Researcher: A tryptophan sits on one helix of the target site, close to a loop phenylalanine and a stretch of charged residues. The target is a putative flavoprotein from Actinomycetota, possibly just one domain of it, and the design is a 76-residue minibinder.

Target sequence: MRILGIAGSLRAGSYNRELLRLARTLLPPGVELVEWDGLRELPAFDEDTEMLEHPPVERLRAAVREADAVLIATPEYNGSIPGALKNALDWASRPVEANVFRGKPVAVIGASAGAFGAVWAQAETRKVLGLMGARNADVELAVGHAATRLAPPDDELLGRLREALEQLVAEARPQSAAA

Starting binder: RRVSREEVIEAIEAFFRDWVEERGGSREQLRPMISVLEDYTDRQLLSLLETIRASGEHDDPAFAELIEAFRRRLSR

Predicted structure:
């Protein structure tokens, strides 16, 4: 099983990249996480050019298509989804007939320097993914005070992250599709 | 003690209200912070409670008891 990890931040020192890398160490046997880091390369979404070939967009679509599930770790800017992440979702869902998120198992987690771990960005991202036709796992993990909480993570955080990963993996297994 | 979903939402709302007021924020900032909770599942509410406790922003023993009671409600 392959999980595609997407950090919603462009910066190299992102807490959400750290969170994805931590998640990679907690996966059950037979599950791998592959980080996609092409967010900066995407052009701004433009409906007039959606049918044109954009190599970075095609790489994103291929990565999502090939994954059994997607794990998004997002920061929060102005109480909302980072513009670069939203742009990636716009490209990945268009054209509508080729939407790579349709039926895709997804989970949203987040980390922030502040107290609440991007909780509002996570909620809005789940709403967007749901409207795009993705299958949201029943997952939420908001890591506040990430500079401290990730350096090093304690057993409580590791347990919550492991549980979130187990929920996403369960959603992605063929047996859950019959429910 | 049994804890309802409504009691959990009220506890989170009270925490967000105090947090906003301590930082000079307004009721208008609080409203969008709370409105998202209507769409949360009980598991997501539990996760948010645990995030608040882990932040150190709310160390009240009664809050820890609320978390444990709600966790038991979600257990099988």
């Amino acid at each position: 099983m392959r999980i595609l990890g997407i950090a919603g931040s462009l910066r190299a020192g992102s807490y959400n990249r750290e969170l994805l890398r931590l998640a990679r160490t907690l996966l059950p046997p037979g599950v791998e996480l592959v980080e996609w880091d092409g967010l900066r390369e995407l052009p701004a979404f433009d409906e007039d050019t959606e049918m044109l070939e954009h190599p970075p967009v095609e790489r994103l679509r291929a990565a999502v298509r090939e994954a059994d599930a997607v794990l998004i770790a997002t920061p929060e800017y102005n109480g909302s989804i980072p513009g670069a992440l939203k742009n990636a979702l716009d490209w990945a869902s268009r054209p509508v007939e080729a939407n790579v998120f349709r039926g895709k198992p997804v989970a949203v987690i987040g980390a922030s320097a502040g107290a609440f771990g991007a909780v509002w960005a996570q909620a809005e991202t789940r709403k967007v993914l749901g409207l795009m036709g993705a299958r949201n796992a029943d997952v939420e993990l908001a890591v506040g005070h990430a500079a401290t909480r990730l350096a090093p993570p304690d057993d409580e955080l590791l347990g919550r992250l492991r549980e979130a990963l187990e929920q996403l993996v369960a959603e992605a297994r063929p047996q859950s599709a019959a429910a | 003690r049994r804890v309802s979903r409504e009691e959990v939402i009220e506890a989170i709302e009270a925490f967000f209200r105090d947090w906003v007021e301590e930082r000079g924020g307004s009721r208008e900032q609080l409203r969008p912070m709370i409105s998202v909770l209507e769409d949360y599942t009980d598991r997501q509410l539990l996760s948010l409670l645990e995030t608040i406790r882990a932040s150190g922003e709310h160390d009240d023993p009664a809050f820890a008891e609320l978390i444990e009671a709600f966790r038991r409600r979600l257990s099988r």

How do they meet?

Modeller: Every structure and binding effect here is a prediction, and none of these binders has been made or tested. Binder helices 1 and 2 cover the target's Trp120 and Phe116. Helix 3 and the loop before it face the target's Asp138, Glu140, Ala142 and Arg160. Swapped residues are always the binder's, and the partners I name for them are the target's.

Researcher: The first step pairs Tyr40Asn with Leu48Met. Tyr40, in that loop, grazes Val119, Ala123, Arg126 and Glu140, while Leu48, in helix 3, grazes Val119 and Glu140. What happens?

Modeller: The pair is predicted to destabilize the complex greatly, leaving no reliable binding arrangement. Such light contacts don't explain the loss, though either residue might support the binder's own fold. The starting design remains the running best.

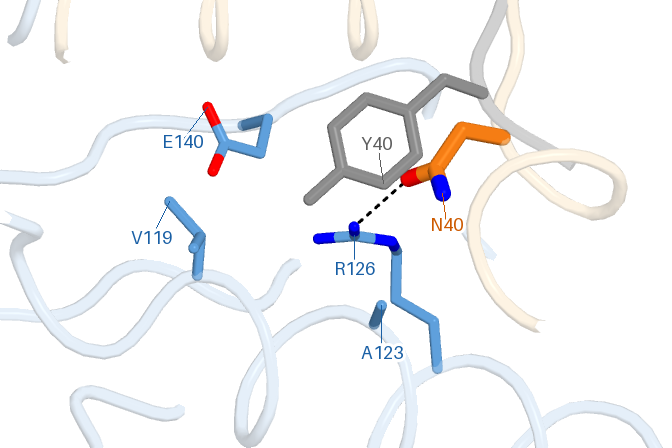
Tyr40Asn beside target Val119, Ala123, Arg126 and Glu140, with the old side chain gray, the new one orange and target residues blue. Dashes in these pictures mark polar contacts in a single prediction; the description keeps to bonds found in a majority of the models.

Researcher: Next come Ser47Tyr and Thr51Trp in helix 3. Ser47 hydrogen bonds to Glu140 and Arg160, and Thr51 to Arg160 and the backbone of Ala142.

Modeller: Severe destabilization is predicted, and the binder's placement becomes uncertain. Large rings probably cannot fit where small hydroxyl side chains approach the target's backbone, but I can't divide the blame. Both are dropped.

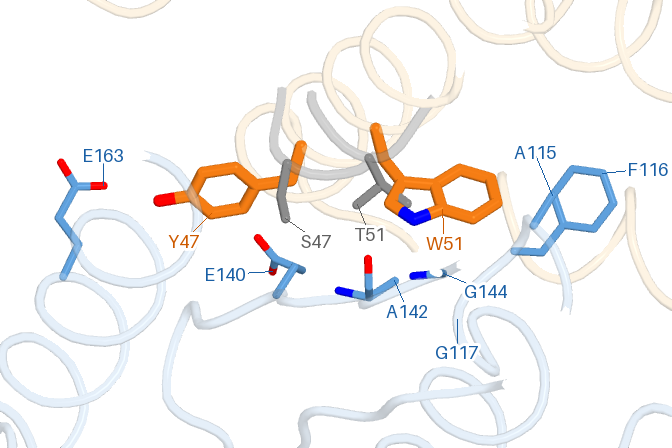
Ser47Tyr and Thr51Trp with target residues including Phe116, Glu140 and Ala142.

Researcher: What about Glu22Ala with Glu50Arg? Glu22, in helix 1, has no lasting partner. Glu50, in helix 3, forms a salt bridge with Arg160 but lies near the negative Glu156.

Modeller: These are predicted to stabilize the complex, giving a new running best. Arg50 still lies against Arg160, despite their shared charge, and forms a salt bridge with Glu163. Ala22 stays out of the interface. Position 50 is the likelier contributor, although the swaps come together.

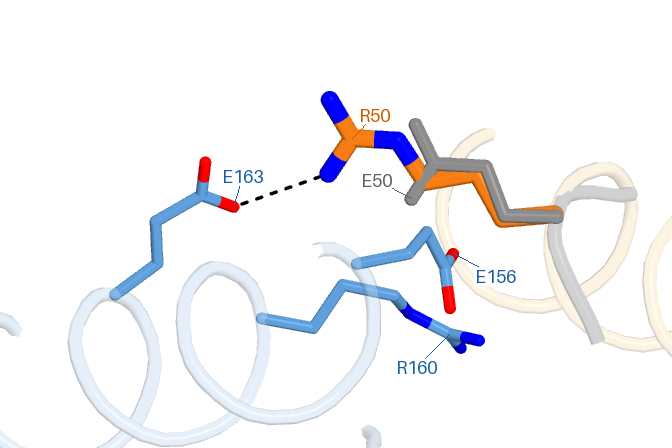
Glu50Arg among target Glu156, Arg160 and Glu163.

Researcher: Now Tyr40Leu and Leu48Glu, where the old residues only brush the area around Val119 and Glu140.

Modeller: The complex is predicted to be far less stable, with no dependable docking, so neither stays. Glu48 could put a negative charge near Glu140 in a formerly hydrophobic spot, but losing the tyrosine may matter too.

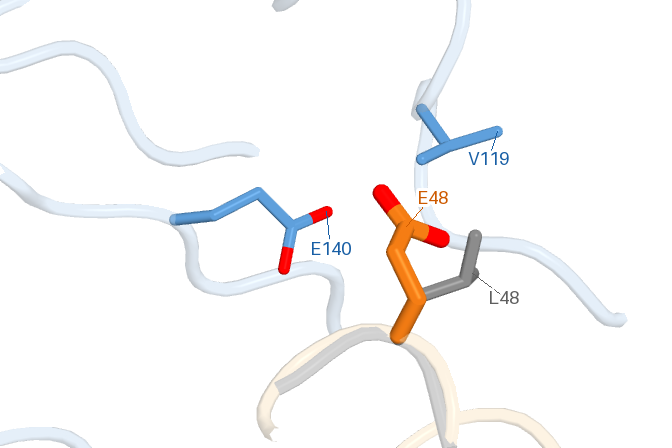
Leu48Glu, laid onto the earlier design's pose, near target Val119 and Glu140.

Researcher: And Arg50Asp alone, replacing the residue that touches Arg160 and pairs with Glu163?

Modeller: That is predicted to destabilize the complex sharply, and Arg50 stays. Asp50 touches Arg160 without a salt bridge and sits near the like-charged Glu156. Binder Tyr40 gains contacts, but binder Val36 loses Trp120. A short acid seems poorly suited to this mixed patch of charges.

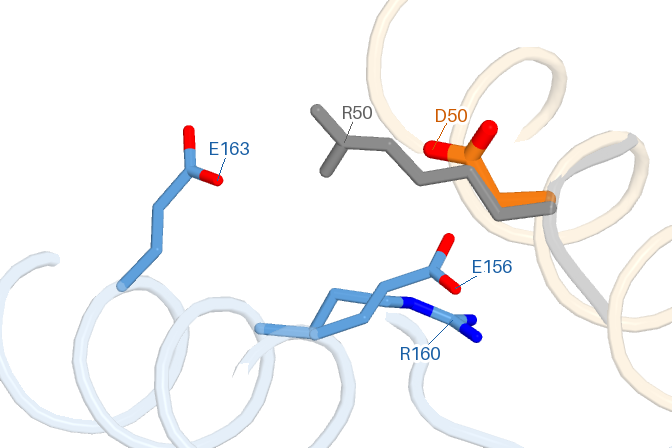
Arg50Asp with target Glu156, Arg160 and Glu163.

Researcher: The next step combines Phe16Tyr and Ser47Tyr. Phe16, in helix 1, rests against Phe116 and Trp120, and Ser47 bonds to Glu140 and Arg160.

Modeller: A large predicted destabilization rules the pair out, and no trustworthy pose emerges. Tyr47 is common to this step and an earlier setback, which suggests crowding there. The hydroxyl added at position 16 can't be judged separately.

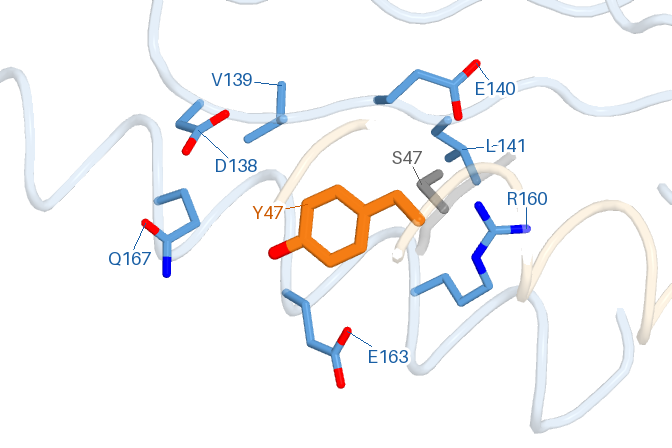
Ser47Tyr with target residues including Glu140, Arg160 and Glu163.

Researcher: How does Arg50Asn fare? It puts a neutral amide in place of the arginine meeting Arg160 and Glu163.

Modeller: It is predicted to destabilize the complex heavily and is discarded. Asn50 only skims Glu156 and Arg160, and new contacts from binder Tyr40 and Ser55 don't compensate. Since a neutral residue also suffers, I infer that reach matters here beyond charge.

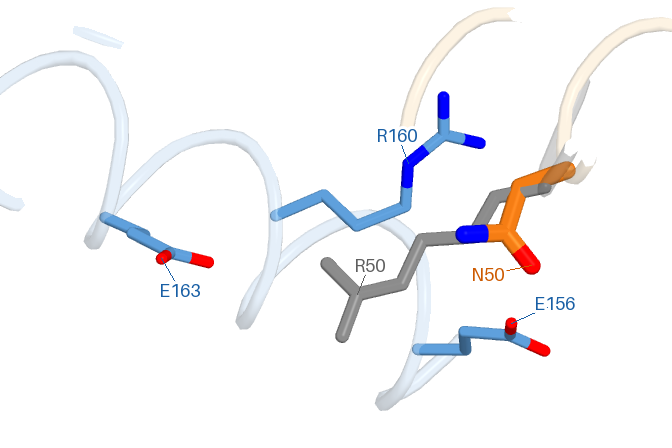
Arg50Asn near target Glu156, Arg160 and Glu163.

Researcher: Then Glu57Met, in the loop after helix 3, where the glutamate just brushes His145.

Modeller: The prediction is a less stable complex, so Glu57 is retained. Met57 reaches Ala115 and Phe116, but binder Thr51 loses Phe116, and the backbone of binder Ser55 loses its hydrogen bond to His145. The new hydrophobic contact may come at its neighbours' expense.

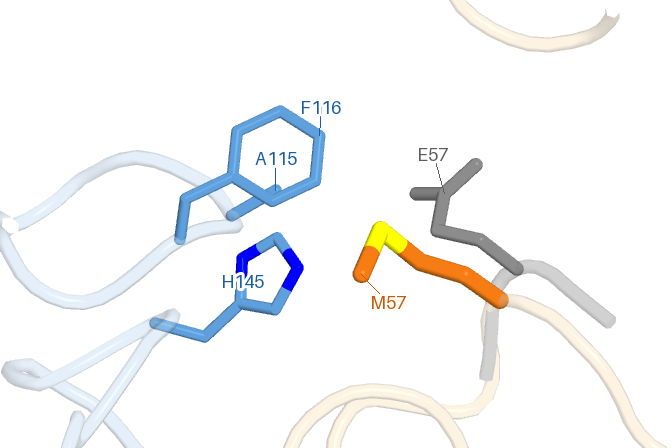
Glu57Met with target Ala115, Phe116 and His145.

Researcher: Consider Tyr40Met with Arg43Val. Tyr40 has its light contacts around Ala123. Arg43, in helix 3, touches Gln167 and forms a salt bridge with Asp138.

Modeller: Together they are predicted to destabilize the complex drastically, and its geometry is unresolved. Valine cannot make that salt bridge and is less comfortable in a helix, though Met40 may share responsibility. The running best is unchanged.

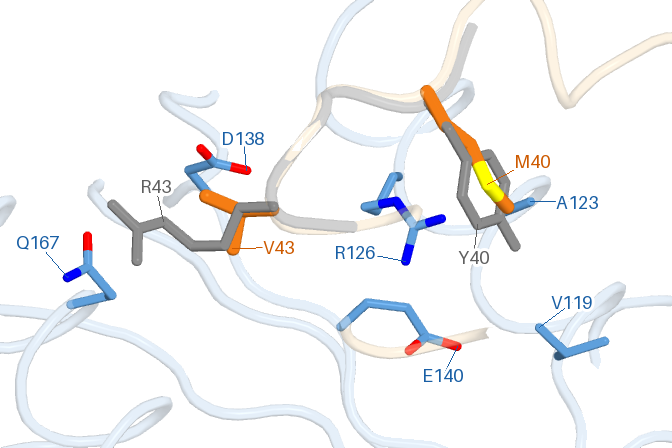
Tyr40Met and Arg43Val, laid onto the earlier design's pose, with target residues including Arg126, Asp138 and Gln167.

Researcher: What of Thr41Ser and Gln44Arg? Thr41, in the loop, sits against Asp138 and hydrogen bonds to it. Gln44, in helix 3, touches Glu140.

Modeller: Predicted stability falls a long way, and neither is kept. Ser41 preserves the hydrogen bond but not the snug contact. Arg44 pairs with Asp138, touches Glu140 and bonds to the backbone of Ala137, yet presses against the positive Arg126. Binder Val36 also loses Ala123. Repulsion or poorer packing could outweigh the new bonds.

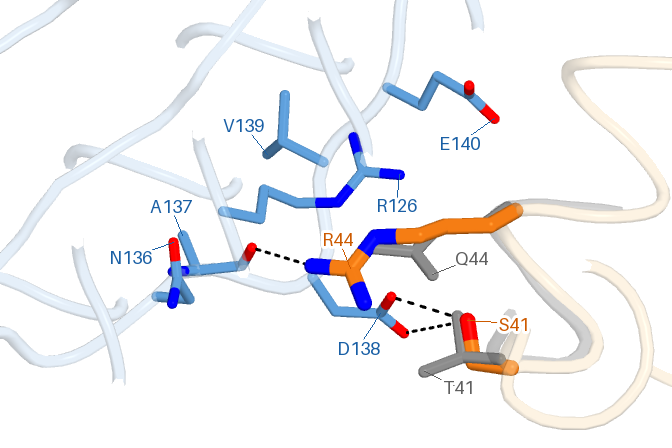
Thr41Ser and Gln44Arg with target residues including Arg126, Ala137, Asp138 and Glu140.

Researcher: Ser47Asn is next. The serine bonds to Arg160 and to both the backbone and side chain of Glu140.

Modeller: This swap is predicted to stabilize the complex and joins the running best. Asn47 keeps the bond to Glu140's backbone, and its own backbone still bonds to Arg160, but the other hydrogen bonds go. Binder Tyr40 gains Ala123 and Arg126, while Phe116 gains binder Glu57 and loses binder Thr51. The local contacts don't explain the gain, so a shift in seating may.

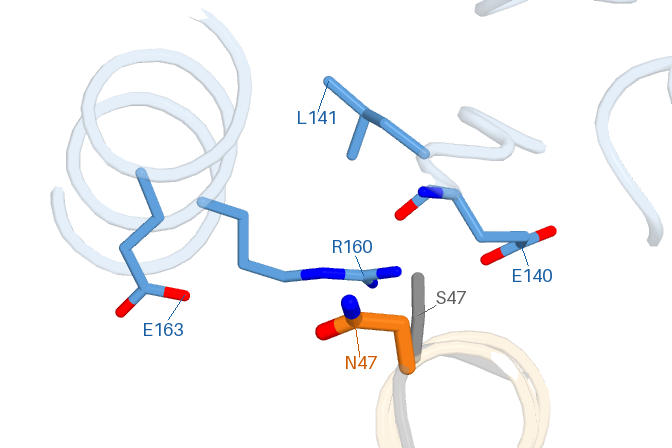
Ser47Asn with target Glu140, Leu141, Arg160 and Glu163.

Researcher: Now Pro32Phe and Tyr40Arg. Pro32, in helix 2, hardly reaches Trp120. Tyr40 at this point lies against Ala123 and hydrogen bonds to Arg126.

Modeller: The two are predicted to stabilize the complex, and both carry forward. Phe32 contacts Gly79 and Trp120, and its backbone bonds to Trp120. Arg40 forms a salt bridge with Glu140, although Arg126 is close. Binder Met33 and Thr51 gain Phe116, binder Val36 trades Ala123 for Val119, and binder Gln44 loses contacts. Fuller cover of the tryptophan and the new charge pair are both plausible causes.

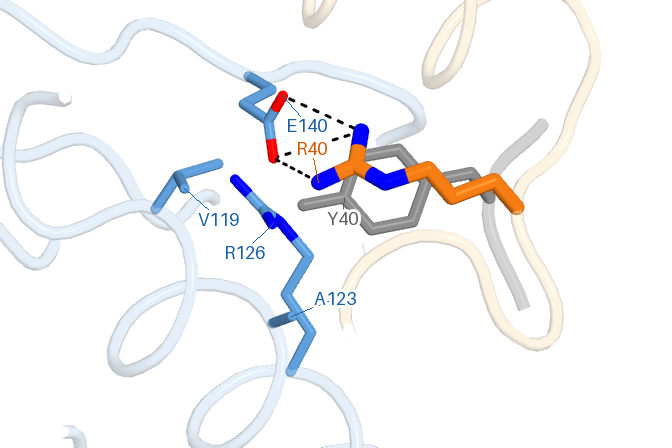
Tyr40Arg with target Val119, Ala123, Arg126 and Glu140.

Researcher: What does Asn47Ser do in this setting? Asn47 touches Glu140, with its backbone bonded to Arg160.

Modeller: Predicted stability is essentially unchanged, so Asn47 remains. Serine recovers its hydrogen bonds to Glu140 and Arg160, and binder Leu48, Thr51 and Ser55 add contacts, with no net benefit. Asparagine's earlier advantage apparently depends on the surrounding design.

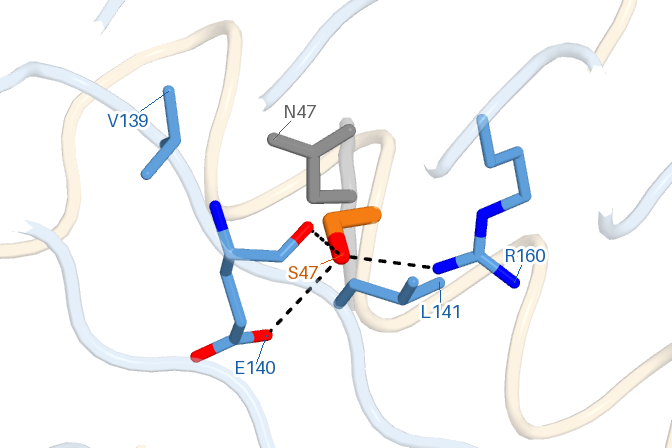
Asn47Ser with target Val139, Glu140, Leu141 and Arg160.

Researcher: Take Phe15Ala with Val36Asn. Phe15, in helix 1, meets Phe116, and Val36, in helix 2, meets Val119 and Trp120.

Modeller: They are predicted to destabilize the complex and are set aside. Neither new residue holds a lasting contact, and binder Phe32 loses its backbone bond to Trp120, though binder Leu48 gains Val119. Both swaps strip hydrophobic cover, so either could be responsible.

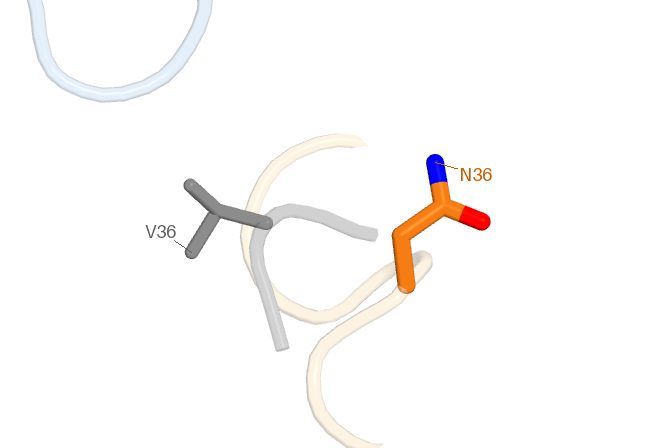
Val36Asn, with the old binder laid onto the new pose and no target residue close enough to draw.

Researcher: And Arg43Gln with Arg50Lys? Arg43 now simply touches Asp138, while Arg50 touches Arg160 and pairs with Glu163.

Modeller: Destabilization is predicted, so both arginines stay. Gln43 still touches Asp138 and Lys50 still touches Arg160, but the salt bridge to Glu163 is gone. Weaker attraction to the target's acids may be the cause.

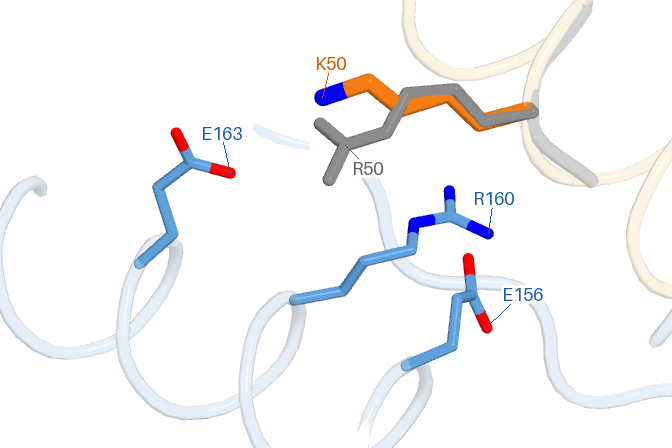
Arg50Lys beside target Glu156, Arg160 and Glu163.

Researcher: What about Phe15Ala by itself, removing the ring that meets Phe116?

Modeller: Alone, it is predicted to destabilize the complex, and it is not kept. Ala15 falls short of the target, and binder Phe32 loses both Gly79 and Trp120, while binder Thr51 and Ser55 gain contacts. Phe15 may help seat the whole aromatic cluster. This swap could account for the earlier paired loss, leaving the effect of Val36Asn uncertain.

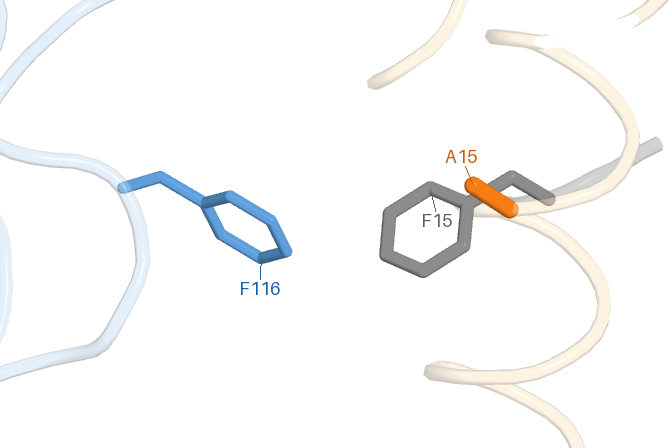
Phe15Ala opposite target Phe116.

Researcher: Then Phe15Leu, offering Phe116 a branched hydrophobic side chain instead of the ring?

Modeller: Leucine is also predicted to destabilize the complex, so Phe15 stays. Leu15 makes no persistent contact with the target. Hydrophobicity alone seems insufficient without the ring's reach or flat face.

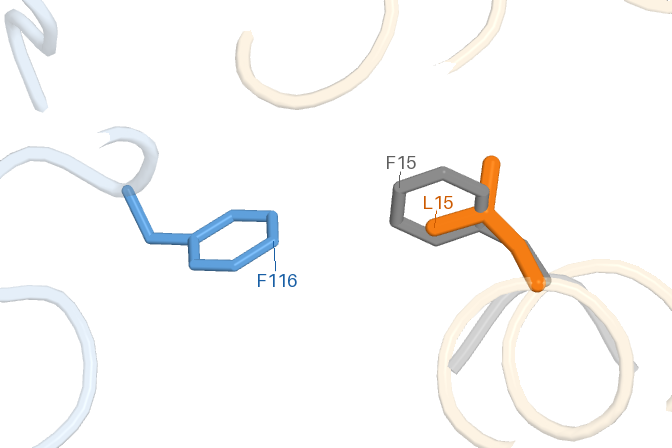
Phe15Leu opposite target Phe116.

Researcher: And Arg50Lys alone, at the position meeting Arg160 and Glu163?

Modeller: It is predicted to leave the complex about as stable, and the running best keeps arginine. Lys50 touches Arg160 without pairing with Glu163, but binder Arg43 takes up that salt bridge. This points to Arg43Gln as the costly swap in the earlier pair, at least alongside Lys50, since glutamine cannot stand in that way.

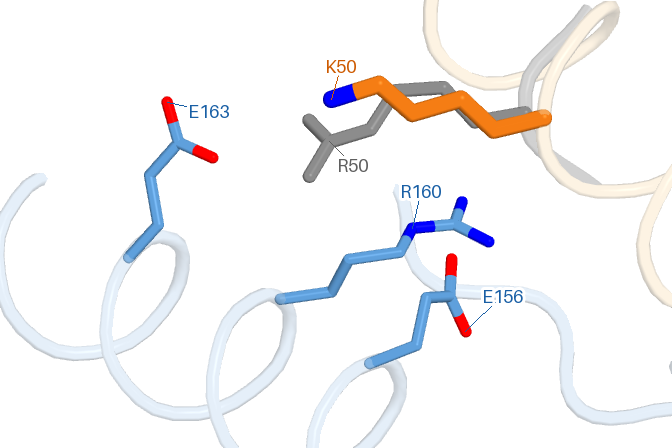
Arg50Lys with target Glu156, Arg160 and Glu163.

Researcher: Which design comes out best overall?

Modeller: The one carrying Glu22Ala, Pro32Phe, Tyr40Arg, Ser47Asn and Glu50Arg. It is predicted to form a far more stable complex than the start, with a confidently modelled interface.

Final binder: RRVSREEVIEAIEAFFRDWVEARGGSREQLRFMISVLEDRTDRQLLNLLRTIRASGEHDDPAFAELIEAFRRRLSR

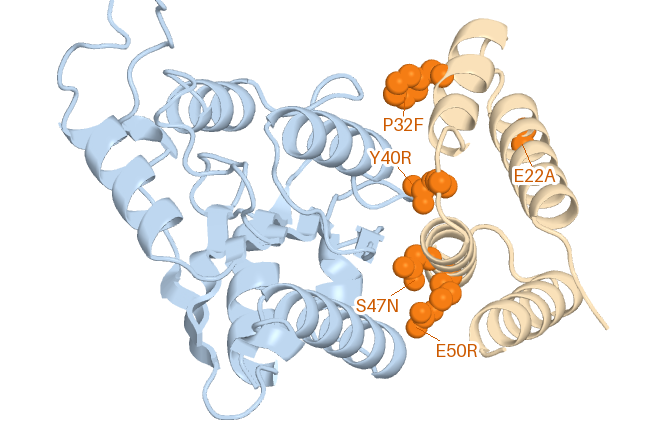
The whole final complex, with the target pale blue, the binder pale orange and side chains that differ from the start as orange spheres.

Researcher: So what does this target want from a binder?

Modeller: The predictions favor aromatic and hydrophobic cover for the target's Phe116 and Trp120, supplied by binder Phe15, Phe16, Trp19, Phe32, Met33 and Val36. The clearest case is position 15, where phenylalanine outperforms both alanine and leucine.

Along the polar stretch, they favor a long positive side chain at binder position 50, a compact polar one at 47, and arginine at 43, within reach of the target's Asp138 or Glu163. Binder Thr41 and Thr51 hydrogen bond to the target's Asp138 and Arg160 respectively. Binder Arg40 pairs with the target's Glu140, though its benefit is inseparable from that of Phe32.

They disfavor aspartate or asparagine at binder position 50 and methionine at 57. On evidence from paired swaps only, they also caution against bulky rings at 47 and 51, arginine at 44 and replacing Leu48. Added contacts count for little unless the rest of the modelled interface stays well seated.